Interviewer: How does the starting nanobody sit on its target, the bacterial endoribonuclease YoeB?

Target: MNKIFSDVAWQHYLYWQSEDKKILKKVNELLRDIDRNGNEGLGKPEPLKNELSGYWSRRITDVHRLIYSIDNDNIYIASCRGHY

Starting design: EVQLVESGGGVVQPGGSLRLSCAASGFTFRFYPMYWYRQAAGIERELIAYIGVNGSTKYVDSVKGRFTISRDNSENTMYLQMNSLRAEDTGLYYCARTDILDLLDGGDPDDFDHWGQGTLVTVSS

The two are predicted to dock like this:
């Protein structure tokens, strides 16, 4: 699948590339798992609600989440740093 | 830089209609839920409607059936169609965006990170 990053998610990805490559490696592992398995698999996938309905969350670490959606051809990455 | 620019406000008689626009730039618009707020003189800003990332909508009771929110992701623009306007609809209308992380726990989006400057709607006879 194509990976389509929001402006903020791309800044998060570059932040991990410079600041913590173990976390970047986990983000990449989750993206490969989404490509293979959709909304099932690694990182305890959970659907989001309300305004964010259509998005899913996977755990990168205890404090960081990958927020994404998928269609037939694309993974849309909304965020990959932080947990509120 | 993130910008939100409201337009379409004006003076209208009770029972009239207006269509507001919120033009967005400087961010990936399609990834964000979007909100309309209004503020009457001497009152706190109040949420009137939102449109979610999948196009779902929600309205406060006072505007249900009269107002319709929509978005066009190809134009990076959100709209508010306001029909059957009343004097109590008078106010400054803002569009707003919040950080997606502020919404992860299902909480209210009280900390908006970006607001427009507002467009004035005056409903008077």
């Amino acid at each position: 699948m194509n990976k389509i990053f929001s402006d903020v998610a791309w800044q998060h990805y570059l932040y991990w590339q410079s600041e913590d490559k173990k976390i970047l490696k986990k983000v990449n592992e989750l993206l490969r798992d989404i490509d293979r398995n959709g909304n099932e698999g690694l990182g305890k996938p959970e659907p989001l609600k309300n305004e964010l309905s259509g998005y899913w969350s996977r755990r990168i670490t205890d404090v960081h989440r990958l927020i994404y959606s998928i269609d037939n051809d694309n993974i849309y990455i909304a965020s990959c740093r932080g947990h509120y | 830089e993130v910008q939100l620019v409201e337009s379409g406000g004006g003076v209208v008689q009770p029972g009239g209609s207006l269509r507001l626009s919120c033009a967005a730039s400087g961010f990936t618009f399609r990834f964000y839920p979007m909100y309309w707020y209004r503020q009457a003189a001497g009152i706190e800003r109040e949420l009137i409607a939102y449109i979610g990332v999948n196009g779902s909508t929600k309205y406060v009771d006072s505007v249900k059936g009269r107002f319709t929110i929509s978005r066009d992701n190809s134009e990076n623009t959100m709209y508010l169609q306001m029909n059957s306007l009343r004097a109590e609809d008078t106010g400054l209308y803002y569009c707003a965006r919040t950080d997606i992380l502020d919404l992860l726990d299902g909480g209210d989006p009280d900390d908006f990170d970006h607001w427009g400057q507002g467009t004035l709607v005056t409903v008077s006879s």

Designer: Every structure here, like every gain or loss of binding, is a computational estimate rather than a measurement. Numbering runs sequentially along each chain. The binder's F31, in CDR1, nestles among target I4, F5, S6, Y76, I77 and A78, mostly strand residues, and its backbone hydrogen-bonds to target Y55. Binder P33, Y35 and Y50 surround E51 in a target loop, while CDR3 covers target L52 and I67.

Interviewer: Binder L104 rests against that pair, N54 grazes target S53 and G54, and F27 has no stable contact. Would F27→N + N54→L + L104→H be a step backward?

Designer: Yes, predicted binding worsens sharply, and no reliable pose emerges. Polar histidine may suit that greasy patch poorly, though any of the mutations could contribute.

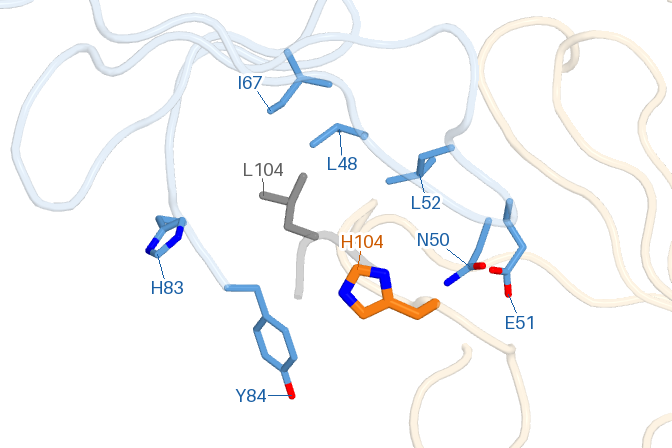
L104→H is overlaid on the starting pose, old side chain gray and new orange, with target residues including L52 and I67 in blue. Each close-up shows one of several predicted models, with close polar atoms joined by dashes; the discussion ignores those that don't recur across predictions.

Interviewer: Binder Y35 contacts target E51, G52 brushes it, and V53 meets target Y55. Say whether Y35→R + G52→Y + V53→T raises binding.

Designer: It doesn't; it lowers predicted binding. The placement is uncertain, but tyrosine may not fit where glycine sits.

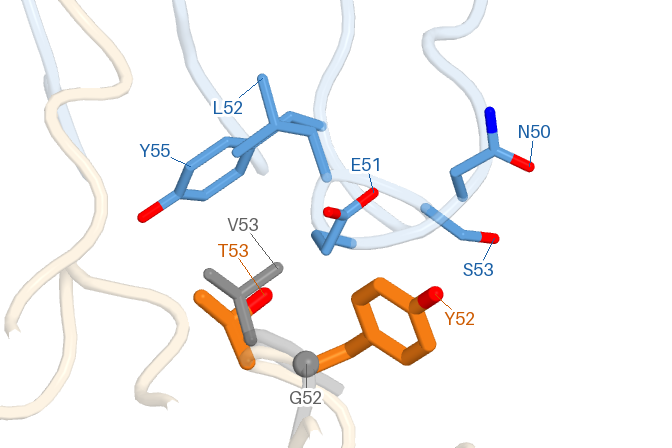
V53→T and G52→Y are overlaid on the starting pose near target E51 and Y55.

Interviewer: If we introduced F31→L + Y35→N + Y50→F, changing the ring on the target's strands and both tyrosines beside its E51, should we expect improvement?

Designer: No, expect a decline, with no dependable pose. Leucine probably fills less of the strand patch, and both tyrosine hydroxyls near the glutamate are gone.

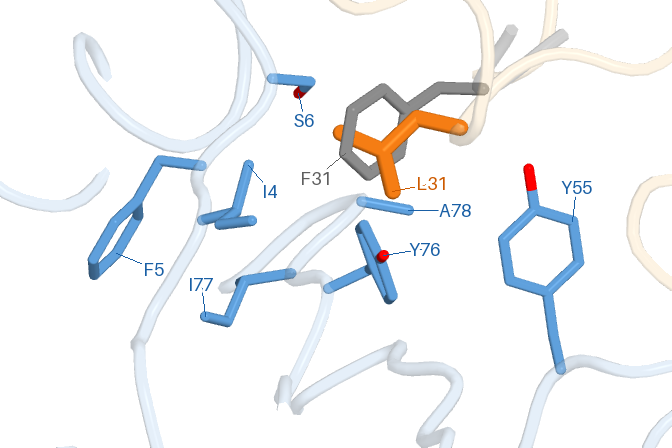
F31→L is shown among target I4, F5 and Y76.

Interviewer: Does F27→N + F31→R + Y50→W compromise recognition? It again alters the strand contact and a neighbor of target E51.

Designer: Yes, severely in the prediction, and the pose is unresolved. Putting a charge on a largely nonpolar patch is a plausible cost.

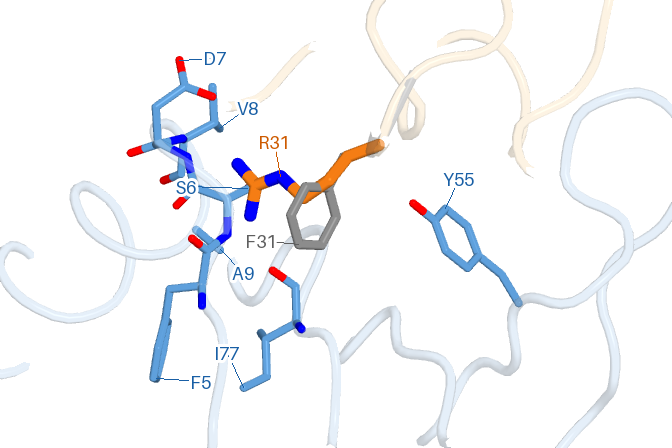
F31→R is overlaid on the starting pose near target F5, S6 and Y55.

Interviewer: Binder G26 and D102 lack steady contacts, and G52 skims target E51. Should G26→Y + G52→R + D102→F be considered a gain-of-binding mutant?

Designer: No, it loses much of its computed binding. Without a trustworthy pose, I can only suggest that replacing glycines with bulky residues strains the binder's loops.

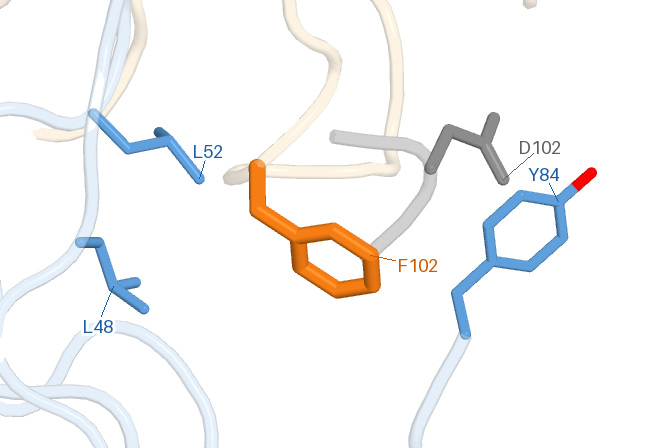
D102→F is overlaid on the starting pose near target L48, L52 and Y84.

Interviewer: Unlike the well-seated F31, binder L101 just reaches target S79, and D111 has no lasting partner. Would F31→H + L101→I + D111→E set the binder back?

Designer: Yes, modelled binding falls steeply, with no settled placement. The other swaps are conservative, so suspicion falls on histidine's smaller, more polar ring.

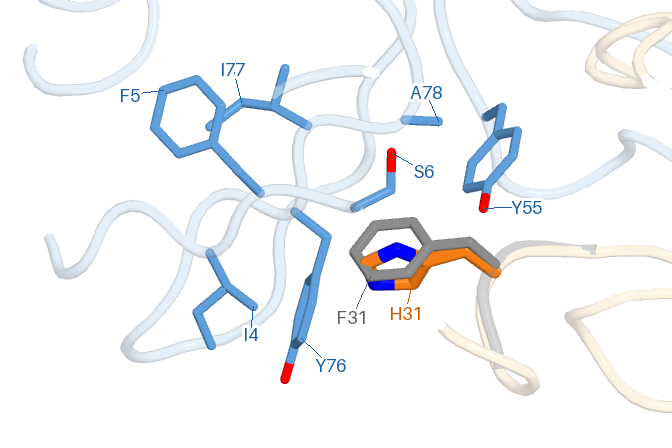
F31→H is overlaid on the starting pose among target I4, F5 and Y76.

Interviewer: Say whether Y35→L + N54→E + L104→K raises binding. The old residues lie by target E51, S53 and L52, respectively.

Designer: It doesn't; predicted binding drops, and the pose is unclear. Lysine may be unwelcome against target L52 and I67.

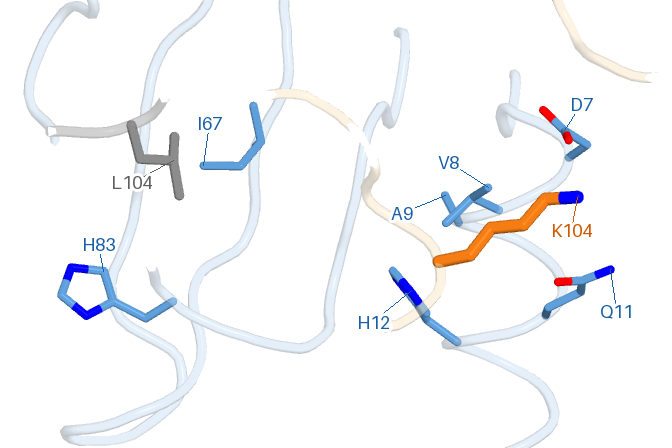
L104→K is overlaid on the starting pose with target V8, H12 and I67.

Interviewer: Binder G52 brushes target E51, and I100 presses on target L52 and Y55. With G52→A + I100→V, should we expect improvement?

Designer: Yes, improvement is expected, and this becomes the working design. Binder A52 meets target E51 and S53, and binder N54 gains a backbone-to-backbone hydrogen bond with that serine. V100 only grazes target L52. A snugger CDR2 may outweigh the lost packing, though neither mutation appears alone.

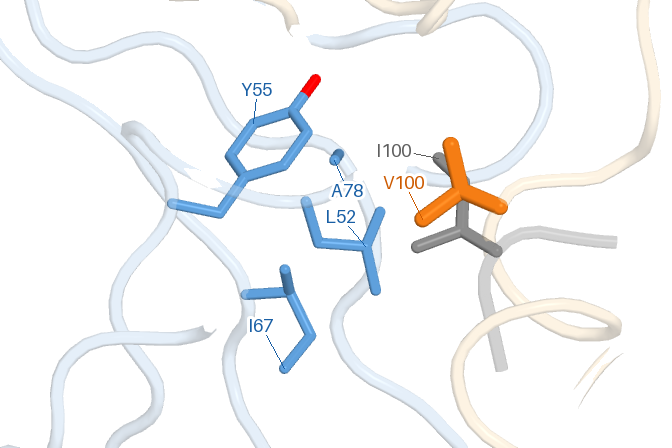
I100→V is shown with target L52, Y55, I67 and A78.

Interviewer: Binder A52 now sits against target E51 and S53, and L104 against target L52, I67 and Y84. Does A52→Y + L104→G compromise recognition?

Designer: Yes, predicted recognition suffers badly, leaving no convincing pose. Tyrosine could crowd the target loop, while glycine removes a hydrophobic side chain altogether.

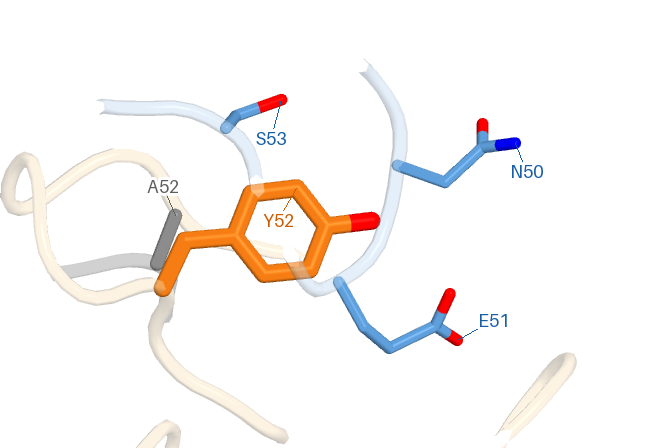
A52→Y is shown beside target N50, E51 and S53.

Interviewer: Binder P33 touches target E51, and L101 skims target V8, H12, S79 and R81. Is P33→G + L101→V + L104→T a gain-of-binding mutant?

Designer: No, the computed loss is large and the placement doubtful. Glycine may loosen CDR1, and the shorter CDR3 side chains probably cover less surface.

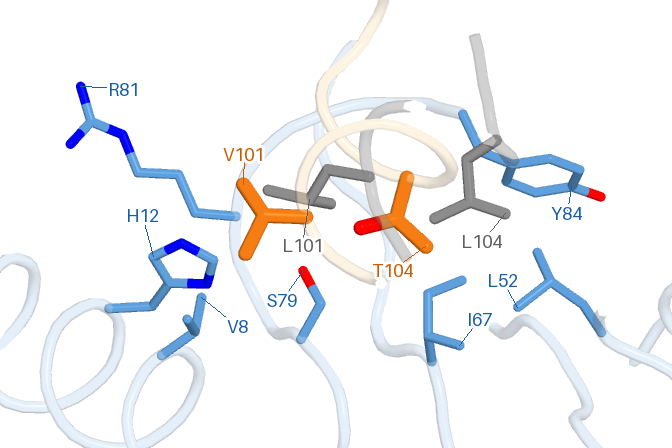
L104→T and L101→V are shown with target V8, L52, I67 and Y84.

Interviewer: Binder Y50 leans on target N50 and E51, beside binder A52. Would Y50→N + A52→M be a step backward?

Designer: Yes, a long one in predicted binding. No pose is dependable, but losing the ring and overfilling alanine's space could both hurt.

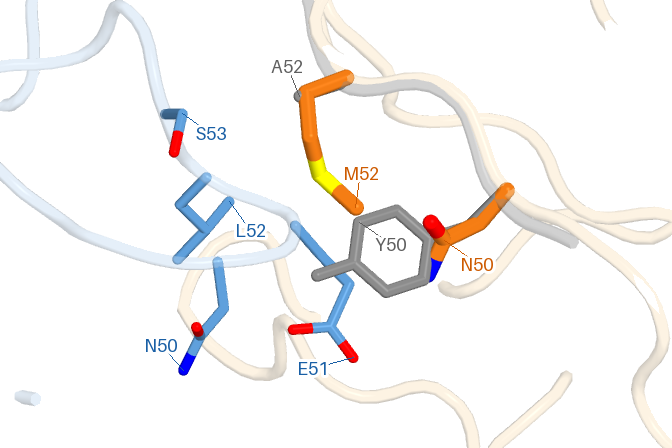
A52→M and Y50→N are overlaid on the working design's pose near target N50, E51 and S53.

Interviewer: Binder R30 hydrogen-bonds to target Y76, F31 holds the strands, and V53 meets target G54 and Y55. Say whether R30→N + F31→L + V53→P raises binding.

Designer: It doesn't; modelled binding declines and the pose changes. N30 and P53 have no steady partners, and L31 merely brushes target R59 and D62. The original residues together seem to hold the binder in place.

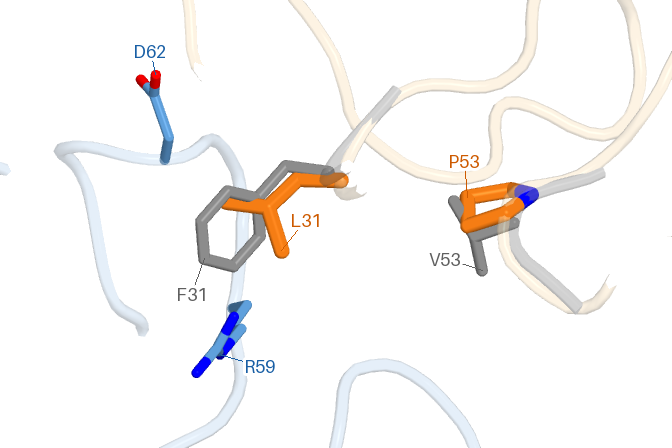
F31→L and V53→P are shown with target R59 and D62, the working design overlaid on the mutant's pose.

Interviewer: If we introduced F31→Y + P33→A + L101→Y, changing contacts with the target's strands, its E51 and, faintly, its V8, should the binder improve?

Designer: No, expect a steep decline. The binder shifts: Y101 lies against target R59, T61 and D62 and hydrogen-bonds to target K26, I60 and D62. Y31 only skims target R59, and A33 loses contact. The new bonds apparently cannot replace the original interface.

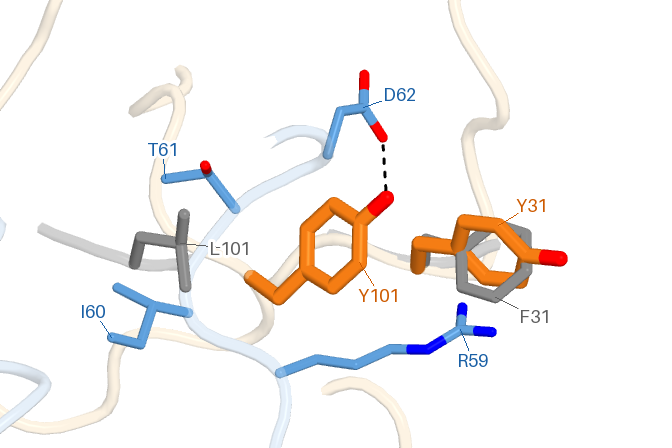
F31→Y and L101→Y are shown with target R59 through D62, the working design overlaid on the mutant's pose.

Interviewer: Binder R30 engages target Y76, V53 covers target G54 and Y55, and L101 makes only glancing contacts. Does R30→Y + V53→I + L101→M compromise recognition?

Designer: No, predicted recognition improves greatly, making this the working design. Y30 hydrogen-bonds to target S69 and rests on Y76, I53 keeps valine's partners, and M101 settles against target V8, S79 and Y84. Target E51 trades contacts with binder P33 and A52 for one with L103 and a hydrogen bond from Y35, while binder N54 loses its backbone bond. Flexible methionine may fit where branched leucine cannot, though the mutations share the credit.

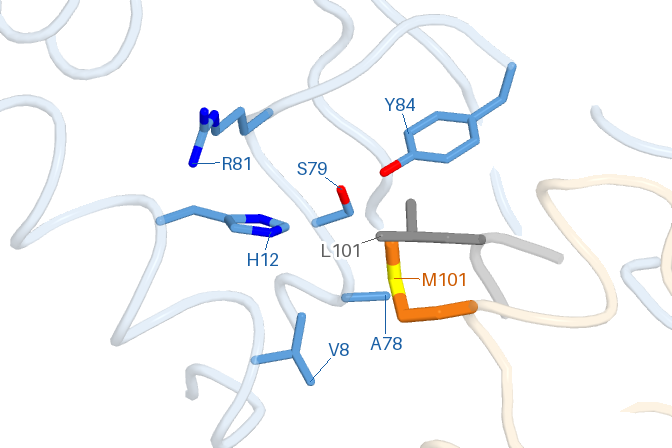
L101→M is shown among target V8, S79 and Y84.

Interviewer: Should F31→Y + I53→V + M101→L count as gaining binding? It undoes two of those mutations and adds a hydroxyl at the strand contact.

Designer: No, it loses heavily in the prediction and has no clear pose. The hydroxyl may be hard to bury, but the reversions alone could account for the loss.

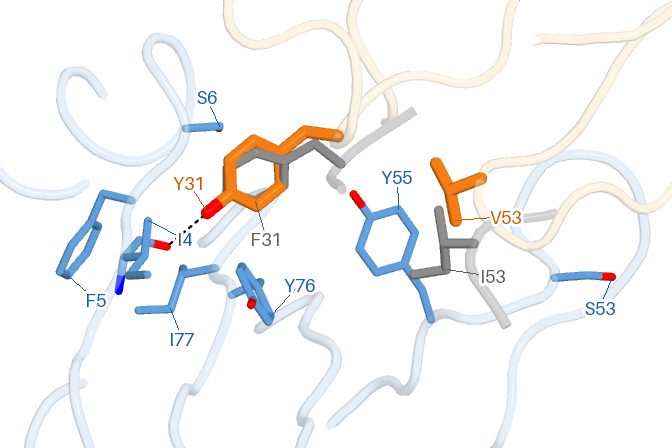
F31→Y and I53→V are shown with target F5, Y55 and Y76.

Interviewer: Binder Y30 contacts target S69 and Y76, and M101 spans target V8, S79 and Y84. Would Y30→R + M101→L be a step backward?

Designer: Yes, computed binding worsens. R30 still hydrogen-bonds to target S69, but L101 retains only target V8, and binder Y35 loses its hydrogen bond to target E51. Reduced packing around the leucine is a likely contributor.

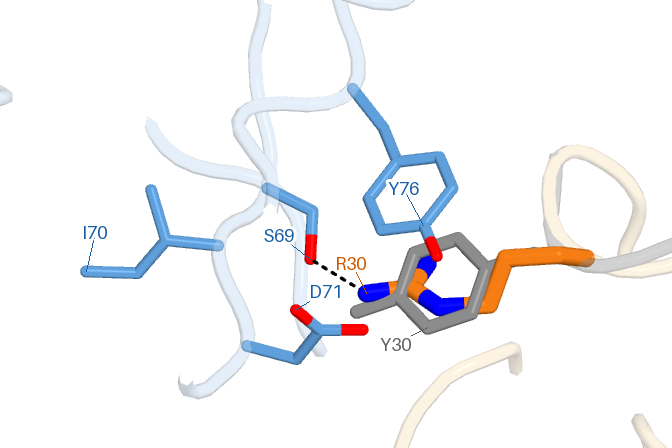
Y30→R is shown beside target S69, D71 and Y76.

Interviewer: Say whether I53→V + M101→L raises binding, given that I53 covers target G54 and Y55.

Designer: It doesn't; predicted binding falls sharply. V53 keeps only target Y55, and L101 meets target V8, H12 and S79 but misses Y84. Binder Y30 also lets go of target S69. The recurring losses with leucine suggest that methionine matters.

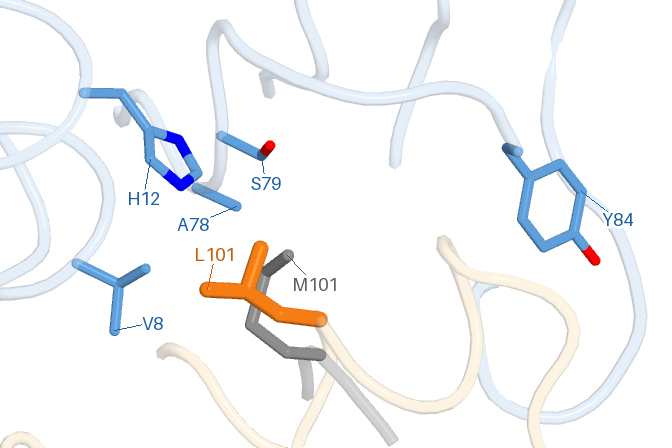
M101→L is shown among target V8, H12, S79 and Y84.

Interviewer: Binder D105 grazes target Y84, while Y30 and I53 sit by target S69 and Y55. If we introduced Y30→R + I53→V + D105→R, should we expect improvement?

Designer: Yes, improvement is expected, and all three carry forward. R30 hydrogen-bonds to target S69, V53 holds target G54 and Y55, and R105 lies against target Y84. Target E51 regains binder P33 but loses L103 and the Y35 hydrogen bond. Arginine's long side chain may suit the Y84 ring better than aspartate does, although that mutation is never isolated.

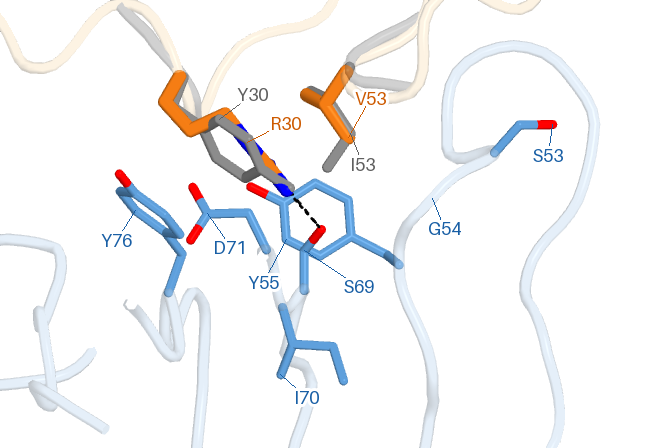
Y30→R and I53→V are shown with target G54, Y55, S69 and Y76.

Interviewer: Which design ranks highest overall?

Designer: That one, with far better predicted binding than the start. It carries G52→A + I100→V + L101→M + D105→R: EVQLVESGGGVVQPGGSLRLSCAASGFTFRFYPMYWYRQAAGIERELIAYIAVNGSTKYVDSVKGRFTISRDNSENTMYLQMNSLRAEDTGLYYCARTDVMDLLRGGDPDDFDHWGQGTLVTVSS

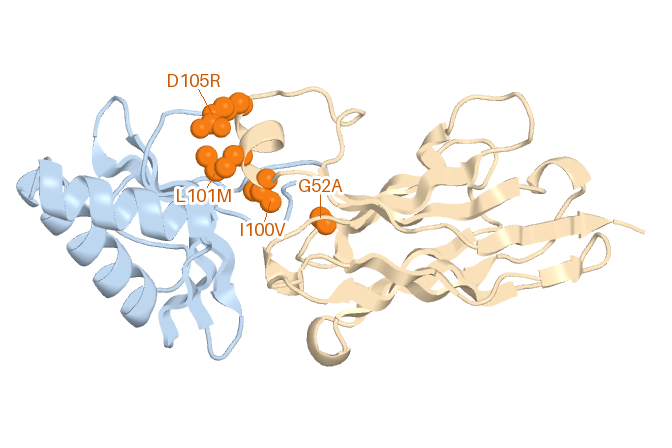
The whole complex shows the target in pale blue and the binder in pale orange, with side chains that differ from the start as orange spheres.

Interviewer: What does this target want from a binder?

Designer: The predictions favor phenylalanine at binder position 31 on the target's strands, beside a hydrogen-bonding arginine or tyrosine at 30. Along the target loop from N50 to Y55, they favor binder P33, Y35 and Y50, a small alanine at 52, and valine or isoleucine at 53. In CDR3, they favor leucines at 103 and 104 over target L52, methionine at 101 reaching target V8, S79 and Y84, and arginine at 105 against that same tyrosine.

They argue against replacing F31, putting bulk at 52, or making 104 small or polar. Because the mutations come in groups, each single-position preference remains an inference.